Q: What surface does the binder cover on its target, acyl carrier protein?

Target: MEFKIMSTTDKIEQKVIEMVAEKLNKDKAIITTDSRFIEDLKADSLDTVELMMAIEVEYGIDIPDDEATKIKTVSDVIKYIKERQS

Starting binder: SSARWAGYSPAQRKKARRLEGALEDEFDEAREVGAEEGPEAATERVVRVLEGAQRRPALRDVLEDVLEDLADEDPQVRRWVEAYRRRRRRQ

Modelled complex:
């Protein structure tokens, strides 16, 4: 067995990191699942609106505004996606 | 129940609502800056935020309607939006 297909979790993580790097104009290499959007990546409120909307479009999910305010790290986004992608 | 939103899809209405909330938060921050550093500092902060929103293609399509909605509710916001529009026209 030379290579296995990436798990759904790995694909989600990779894509979310790519989207975060793009929307925040950061080097993908500095982003980890523990990265905090505001404190570590210096996102502003417009960045967070754009990022959440991009995630909703990419994965076909709805993030209620109350839930969106609780999403602070890359891992929070990944967890939310996984809970909606059964 | 604003007629301003009548032509919007549900997705565009959600985007507009989120942008409106984010701008309200930024305007609250600008008011604090104005109280501490003076009204010109508040205006500069707002103009910078709105220019940032204009540069984002994902937000640009709803920005002007959101700005009019906010400006209709608060004369200070009207003045800020006018300052932003003046700066845009000079570019």
């Amino acid at each position: 067995m030379e290579f296995k297909i990436m798990s759904t979790t790995d694909k989600i993580e990779q894509k979310v990191i790519e989207m975060v790097a793009e929307k925040l104009n950061k080097d993908k290499a500095i982003i980890t699942t523990d990265s905090r959007f505001i404190e570590d990546l210096k996102a502003d409120s417009l960045d967070t609106v754009e990022l959440m909307m991009a995630i909703e479009v990419e994965y076909g999910i709805d993030i209620p505004d109350d839930e969106a305010t609780k999403i602070k790290t890359v891992s929070d986004v990944i967890k939310y996606i996984k809970e909606r992608q059964s | 129940s604003s007629a301003r939103w009548a032509g919007y899809s549900p997705a565009q209405r959600k985007k507009a609502r989120r942008l409106e909330g984010a701008l309200e938060d930024e305007f609250d921050e600008a008011r604090e800056v104005g109280a501490e550093e003076g009204p010109e500092a508040a205006t500069e902060r707002v103009v910078r935020v709105l220019e940032g929103a204009q540069r984002r293609p994902a937000l640009r399509d709803v920005l002007e309607d959101v700005l009019e909605d906010l400006a209709d509710e608060d004369p200070q916001v009207r003045r800020w939006v006018e300052a932003y529009r003046r700066r845009r026209r000079r570019q």

A: A helical stretch and nearby loops. The target's Leu46, Val49 and Met53 form a greasy patch beside Ser45, bordered by acidic Asp44, Asp47, Glu50, Glu56, Asp62 and Asp65. The binder meets it with its first helix and the loop after its second. All structures and binding effects here are computed, not measured.

Q: Would changing the binder by R18K, V49M and A58V alter predicted binding?

A: Yes, it weakens. In the first helix, Arg18 bridges the target's Glu56 and Asp65 and touches Met53; lysine keeps Asp65 but loses the other two. The binder's new Met49 reaches target Leu46, while its Leu59 loses that contact.

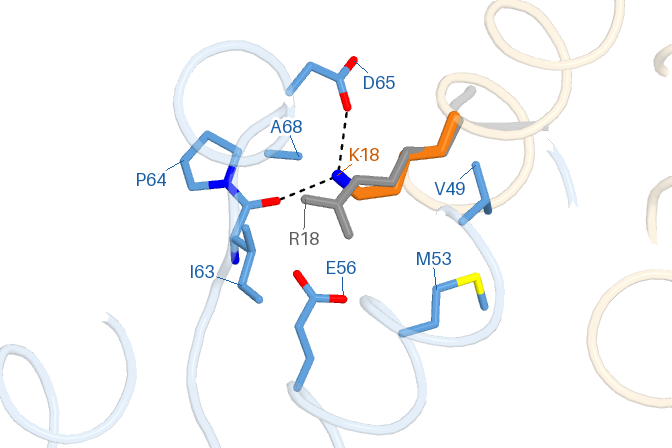
R18K near target Glu56 and Asp65, with the old side chain gray, the new orange and target residues blue. Here and below, any dashes link polar atoms that lie close in one sampled model; the text counts only contacts that most of the models share.

Q: Good or bad for predicted binding: A22S, A53D and R56K?

A: Very bad. The loop's Arg56 pairs with target Asp44, Asp47 and Glu50, but lysine pairs only with Asp47. Asp53, in the second helix, also puts charge against the target's greasy Leu46, which may add to the cost.

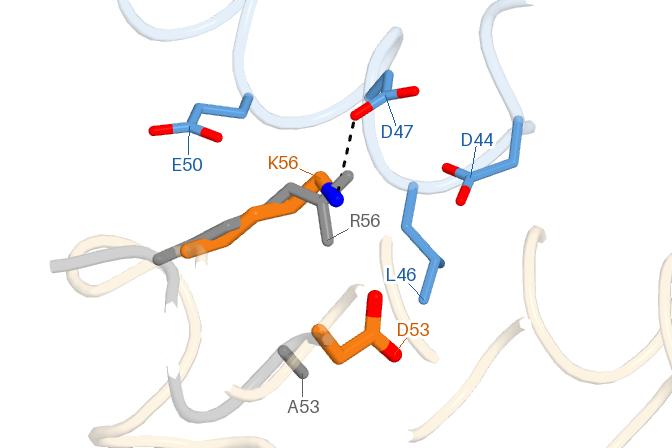
R56K and A53D near target Asp44, Leu46, Asp47 and Glu50.

Q: Does the R17I, R18Y, E26R variant show enhanced predicted affinity?

A: No, greatly diminished, with no reliable placement on the target. Both arginines that pair with target Asp65 are gone, a plausible cause, though Glu26, which hydrogen-bonds to target Ser45, changes too.

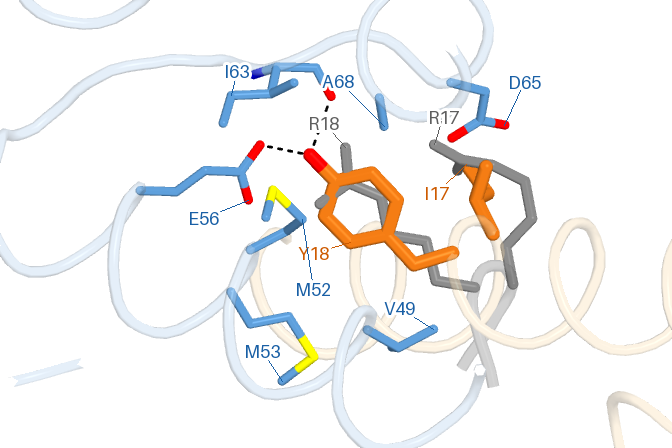
R18Y and R17I near target Glu56 and Asp65.

Q: Does the L19Y, A22T variant hold on more tightly?

A: Seemingly not; its modelled grip loosens. Unlike the barely engaged leucine, Tyr19 spreads over the greasy patch and hydrogen-bonds to target Glu50. Thr22 also touches more. However, Arg17 loses target Asp65 and Ala58 loses Glu50, so the added bulk may disturb the fit.

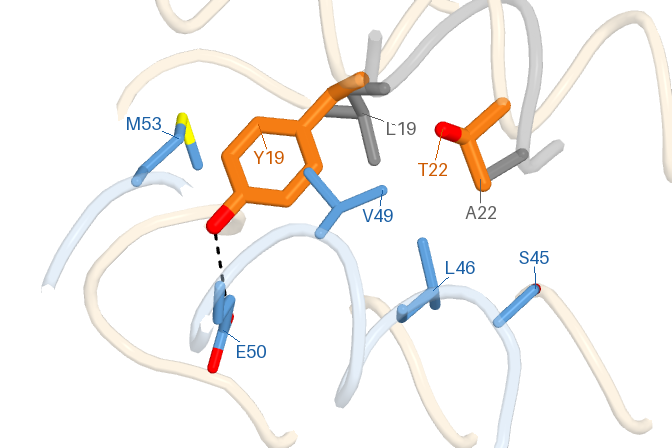
L19Y and A22T near target Leu46, Val49 and Glu50.

Q: What is the net effect of R18I, R56M and A58N?

A: Essentially none is predicted, and the starting design stays. Ile18 and Met56 give up the arginines' salt bridges but keep nonpolar contact with the patch, while Asn58 adds hydrogen bonds to target Glu50. These contacts may compensate, so neither arginine appears indispensable.

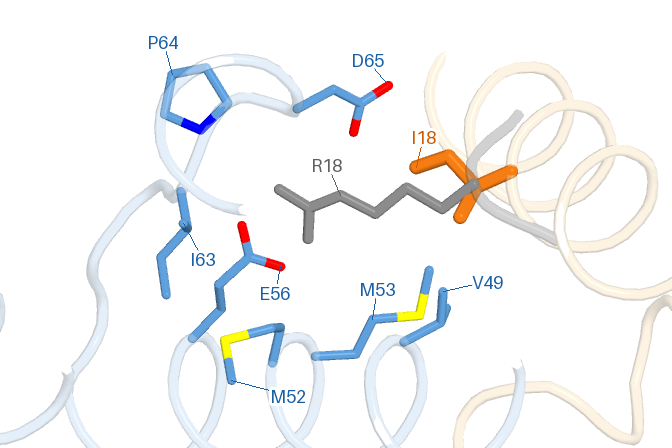
R18I near target Val49, Met53 and Asp65.

Q: Would K14E with R18K bind any differently?

A: Yes, far more weakly in the model. Lys14 pairs with target Glu56 and Asp62, whereas glutamate sets negative charge beside both, probably repelling them. Lys18 keeps its salt bridges but loses nonpolar contact, and Arg17 lets go of target Asp65.

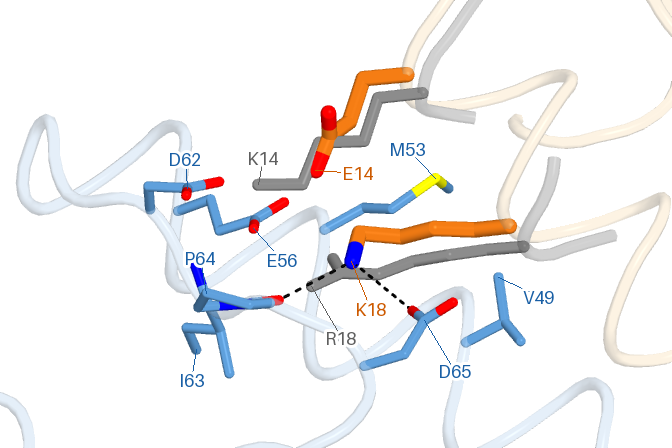
R18K and K14E near target Glu56, Asp62 and Asp65.

Q: Are K14F, R56L and A58K good or bad for binding?

A: Very bad, by prediction, and the binder's placement is uncertain. Salt-bridging side chains disappear from both ends of the interface, which the new Lys58 apparently cannot offset.

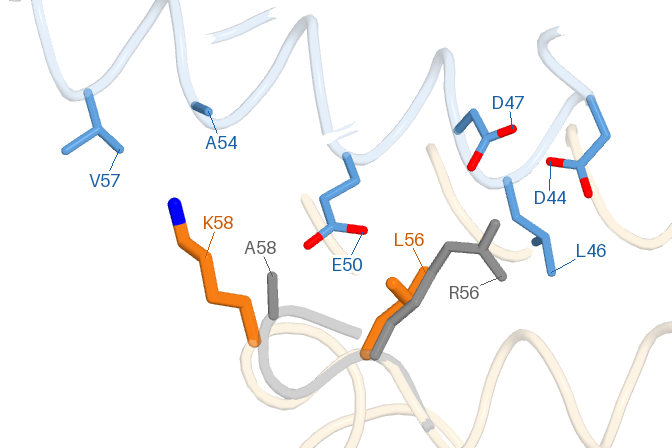
R56L and A58K near target Asp47 and Glu50, with the variant laid onto the earlier pose.

Q: Do K14Y, K15L and R56K enhance affinity?

A: No, predicted affinity drops sharply, and no dependable complex emerges. The first helix loses Lys14's salt bridges and the charge of Lys15, which lies against target Met53. That may lessen attraction to this acidic surface.

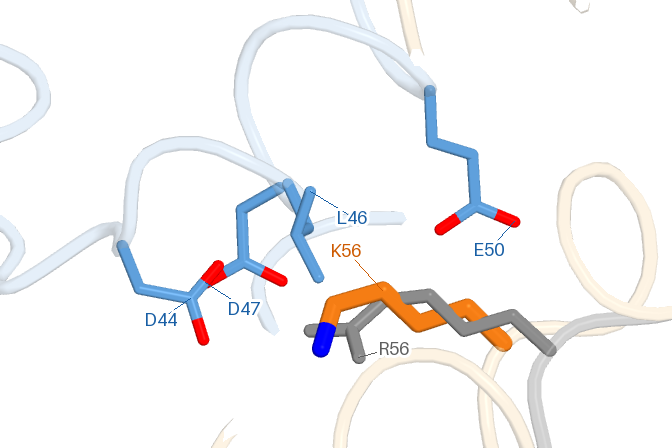
R56K near target Asp44, Asp47 and Glu50.

Q: Do R17M, A53I and L59Y tighten the hold?

A: Seemingly not; the computed grip is far looser and the arrangement unsettled. Methionine cannot replace Arg17's salt bridge to target Asp65, and two larger residues near target Leu46 might crowd it.

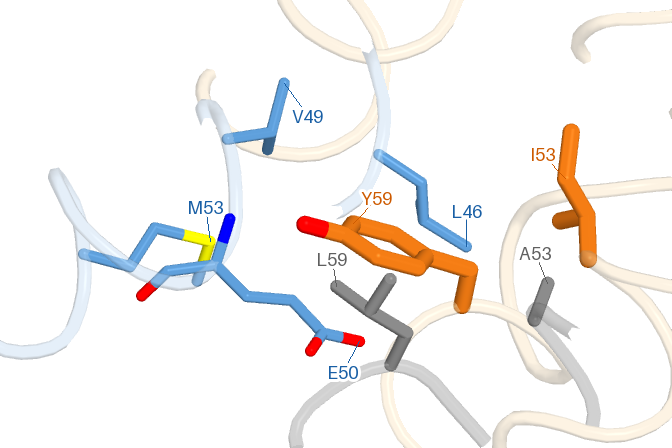
L59Y and A53I near target Leu46 and Val49.

Q: What do L19M and A53I do overall?

A: They give a predicted net loss. Met19 only grazes target Leu46, much as leucine does. Ile53 moves from alanine's slight touch to real contact with Leu46, but Arg56 loses its own, suggesting competition for that space.

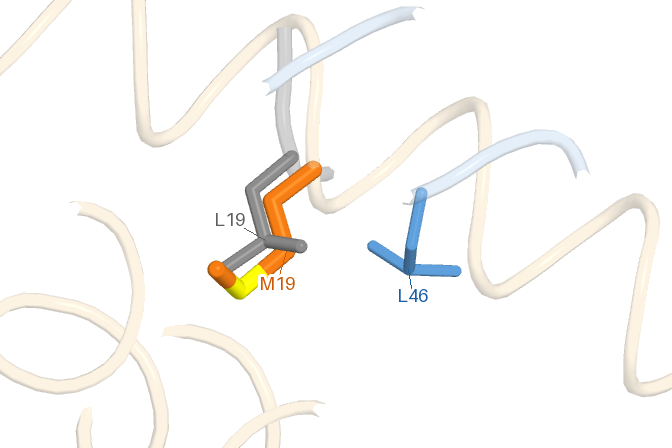
L19M near target Leu46.

Q: Would K14M, A22M and A53I alter binding?

A: Yes, it is expected to be much weaker, with no trustworthy placement. Lys14's salt bridges vanish, and larger side chains replace alanines facing target Ser45 and Leu46. Either could matter.

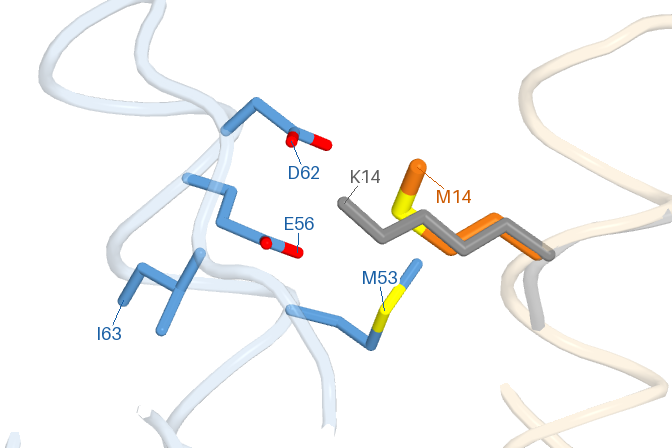
K14M near target Glu56 and Asp62, with the variant laid onto the earlier pose.

Q: Good or bad: A22R, V49I and R56Y?

A: Very bad for predicted binding, and the model cannot settle on a complex. Tyrosine forfeits Arg56's salt bridges, while arginine may be too large for Ala22's place against target Ser45.

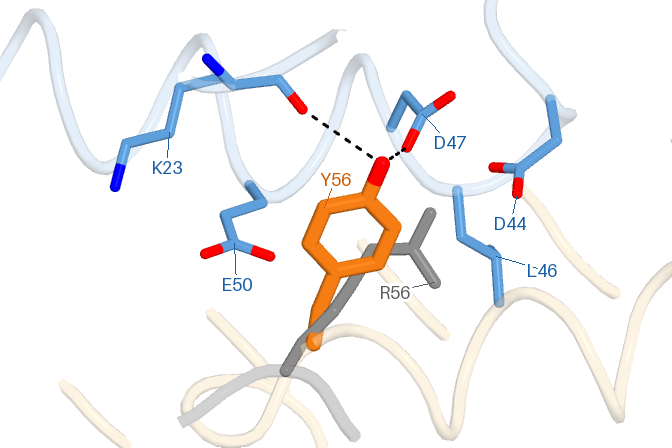
R56Y near target Asp44, Asp47 and Glu50.

Q: Does the V49T, L59F variant show enhanced affinity?

A: Yes, enhanced in the prediction, and both changes carry forward. The loop's Leu59 touches only target Leu46, whereas phenylalanine's broad ring also covers Val49, Glu50 and Met53. The binder's Thr49 barely meets the target, so the ring is the likelier cause, though neither change is tested alone.

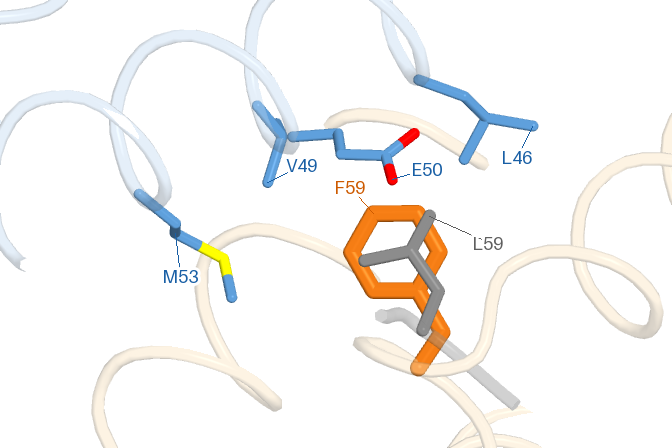
L59F near target Leu46, Val49, Glu50 and Met53.

Q: Do K15H, E26P and A58L hold the target more tightly than this new best design so far?

A: Seemingly not; the modelled grip loosens greatly. His15 keeps contact with target Met53, and Leu58 settles against it. Pro26, however, loses glutamate's hydrogen bond to the target's Ser45 backbone and may distort the first helix.

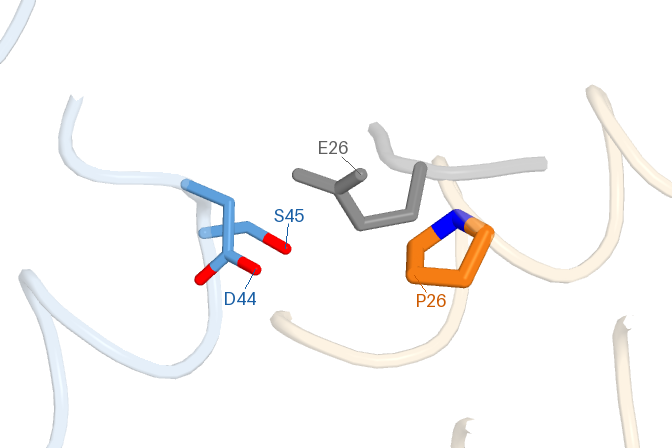
E26P near target Asp44 and Ser45.

Q: What is the net effect of K15P, L19D and A58G?

A: A large predicted loss, with no credible placement. Proline can disrupt the first helix, aspartate brings charge near target Leu46, and glycine may loosen the loop.

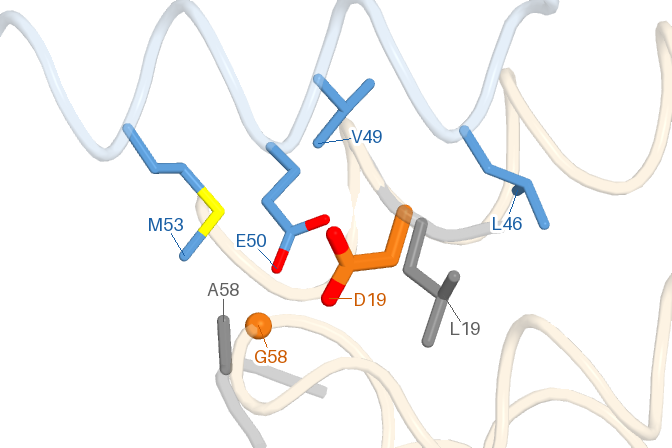
A58G and L19D near target Leu46, Glu50 and Met53.

Q: Would R17Q, R18E and R56H bind differently?

A: Yes, far more weakly by prediction, and the binding position is unresolved. Three salt-bridging arginines disappear, and Glu18 would probably repel target Glu56 and Asp65.

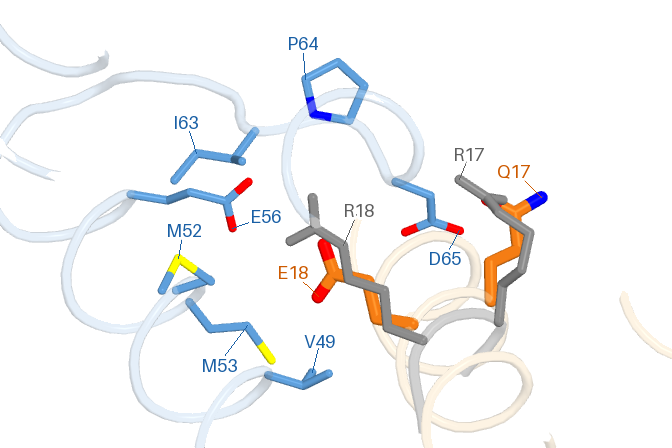
R18E and R17Q near target Glu56 and Asp65.

Q: Good or bad for binding: D25T, Q54Y and A58L?

A: Good, by prediction, and all three carry forward. Thr25 rests against target Ser45, and Leu58 against Glu50 and Met53, where aspartate and alanine barely reach. Position 54 has no steady target contact before or after. Closer packing may explain the gain, but A58L also appears in a losing round, so its share is uncertain.

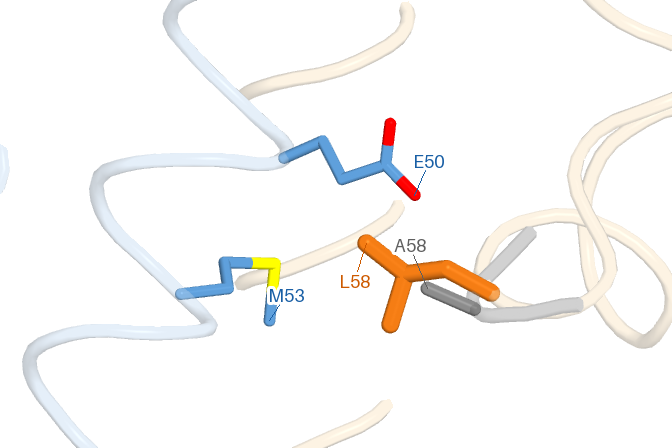
A58L near target Glu50 and Met53.

Q: Do R18K and F59D enhance affinity over the updated best design so far?

A: No, predicted affinity is greatly diminished. Phe59 covers target Leu46 and Val49, while aspartate makes no lasting contact, probably leaving the patch exposed. Lys18 also loses arginine's links to target Glu56 and the Ile63 backbone.

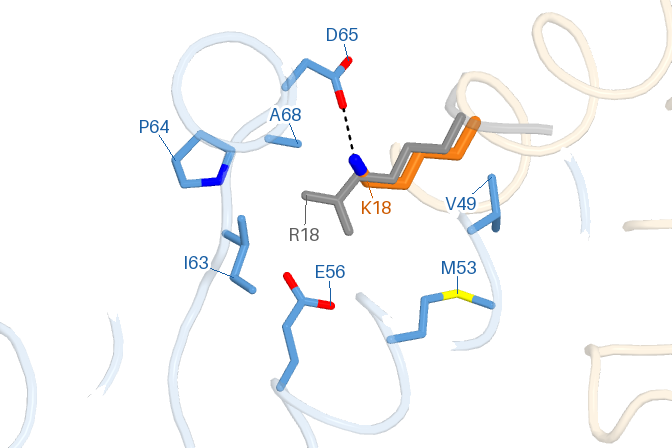
R18K near target Glu56, Ile63 and Asp65.

Q: Does the K15R, A22S variant hold on more tightly?

A: Seemingly not; its computed grip is far looser. Arg15 still touches target Met53, and Ser22 gains hydrogen bonds to Ser45 while losing alanine's contact with Leu46. These contacts do not readily explain so large a drop.

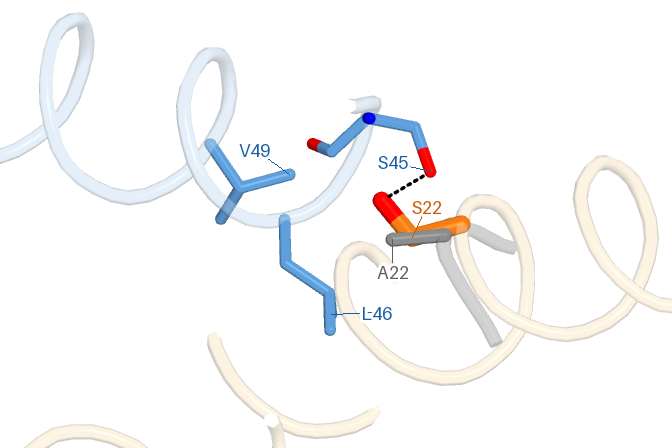
A22S near target Ser45 and Leu46.

Q: Which design is best overall?

A: The one carrying D25T, V49T, Q54Y, A58L and L59F. It is predicted to bind better than the start, with a confidently modelled interface.

Final binder: SSARWAGYSPAQRKKARRLEGALETEFDEAREVGAEEGPEAATERVVRTLEGAYRRPLFRDVLEDVLEDLADEDPQVRRWVEAYRRRRRRQ

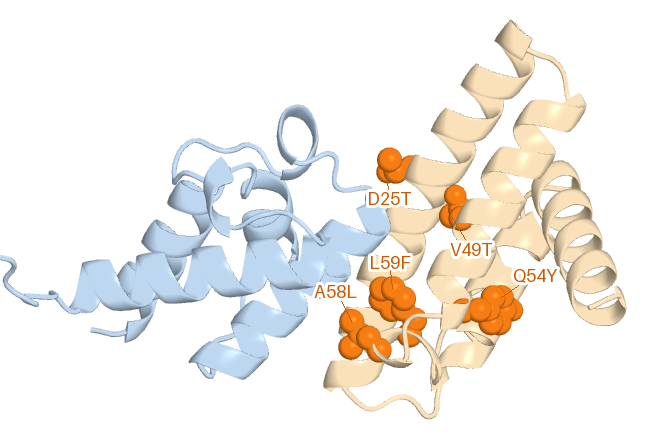
The final complex, with the target pale blue, the binder pale orange and side chains that differ from the start as orange spheres.

Q: What does this target want from a binder?

A: The predictions favor a nonpolar center with positive edges. The binder's Phe59 and Leu58 cover the target's Leu46, Val49 and Met53, with Ala22 and Leu23 also against Leu46. Thr25 and Glu26 meet target Ser45, and Lys15 lies along Met53.

On one edge, the binder's Lys14, Arg17 and Arg18 pair with target Glu56, Asp62 and Asp65. On the other, its Arg56 pairs with Asp44, Asp47 and Glu50. Every variant replacing Lys14 or Arg17 fares much worse, whereas nonpolar residues at 18 and 56 are tolerated in one combination with Asn58.

The predictions discourage acidic residues facing the acidic border or greasy patch, prolines in the first helix, lysine in place of Arg18 or Arg56, and larger residues at 22 or 53. Since changes always come in groups, each preference remains an inference.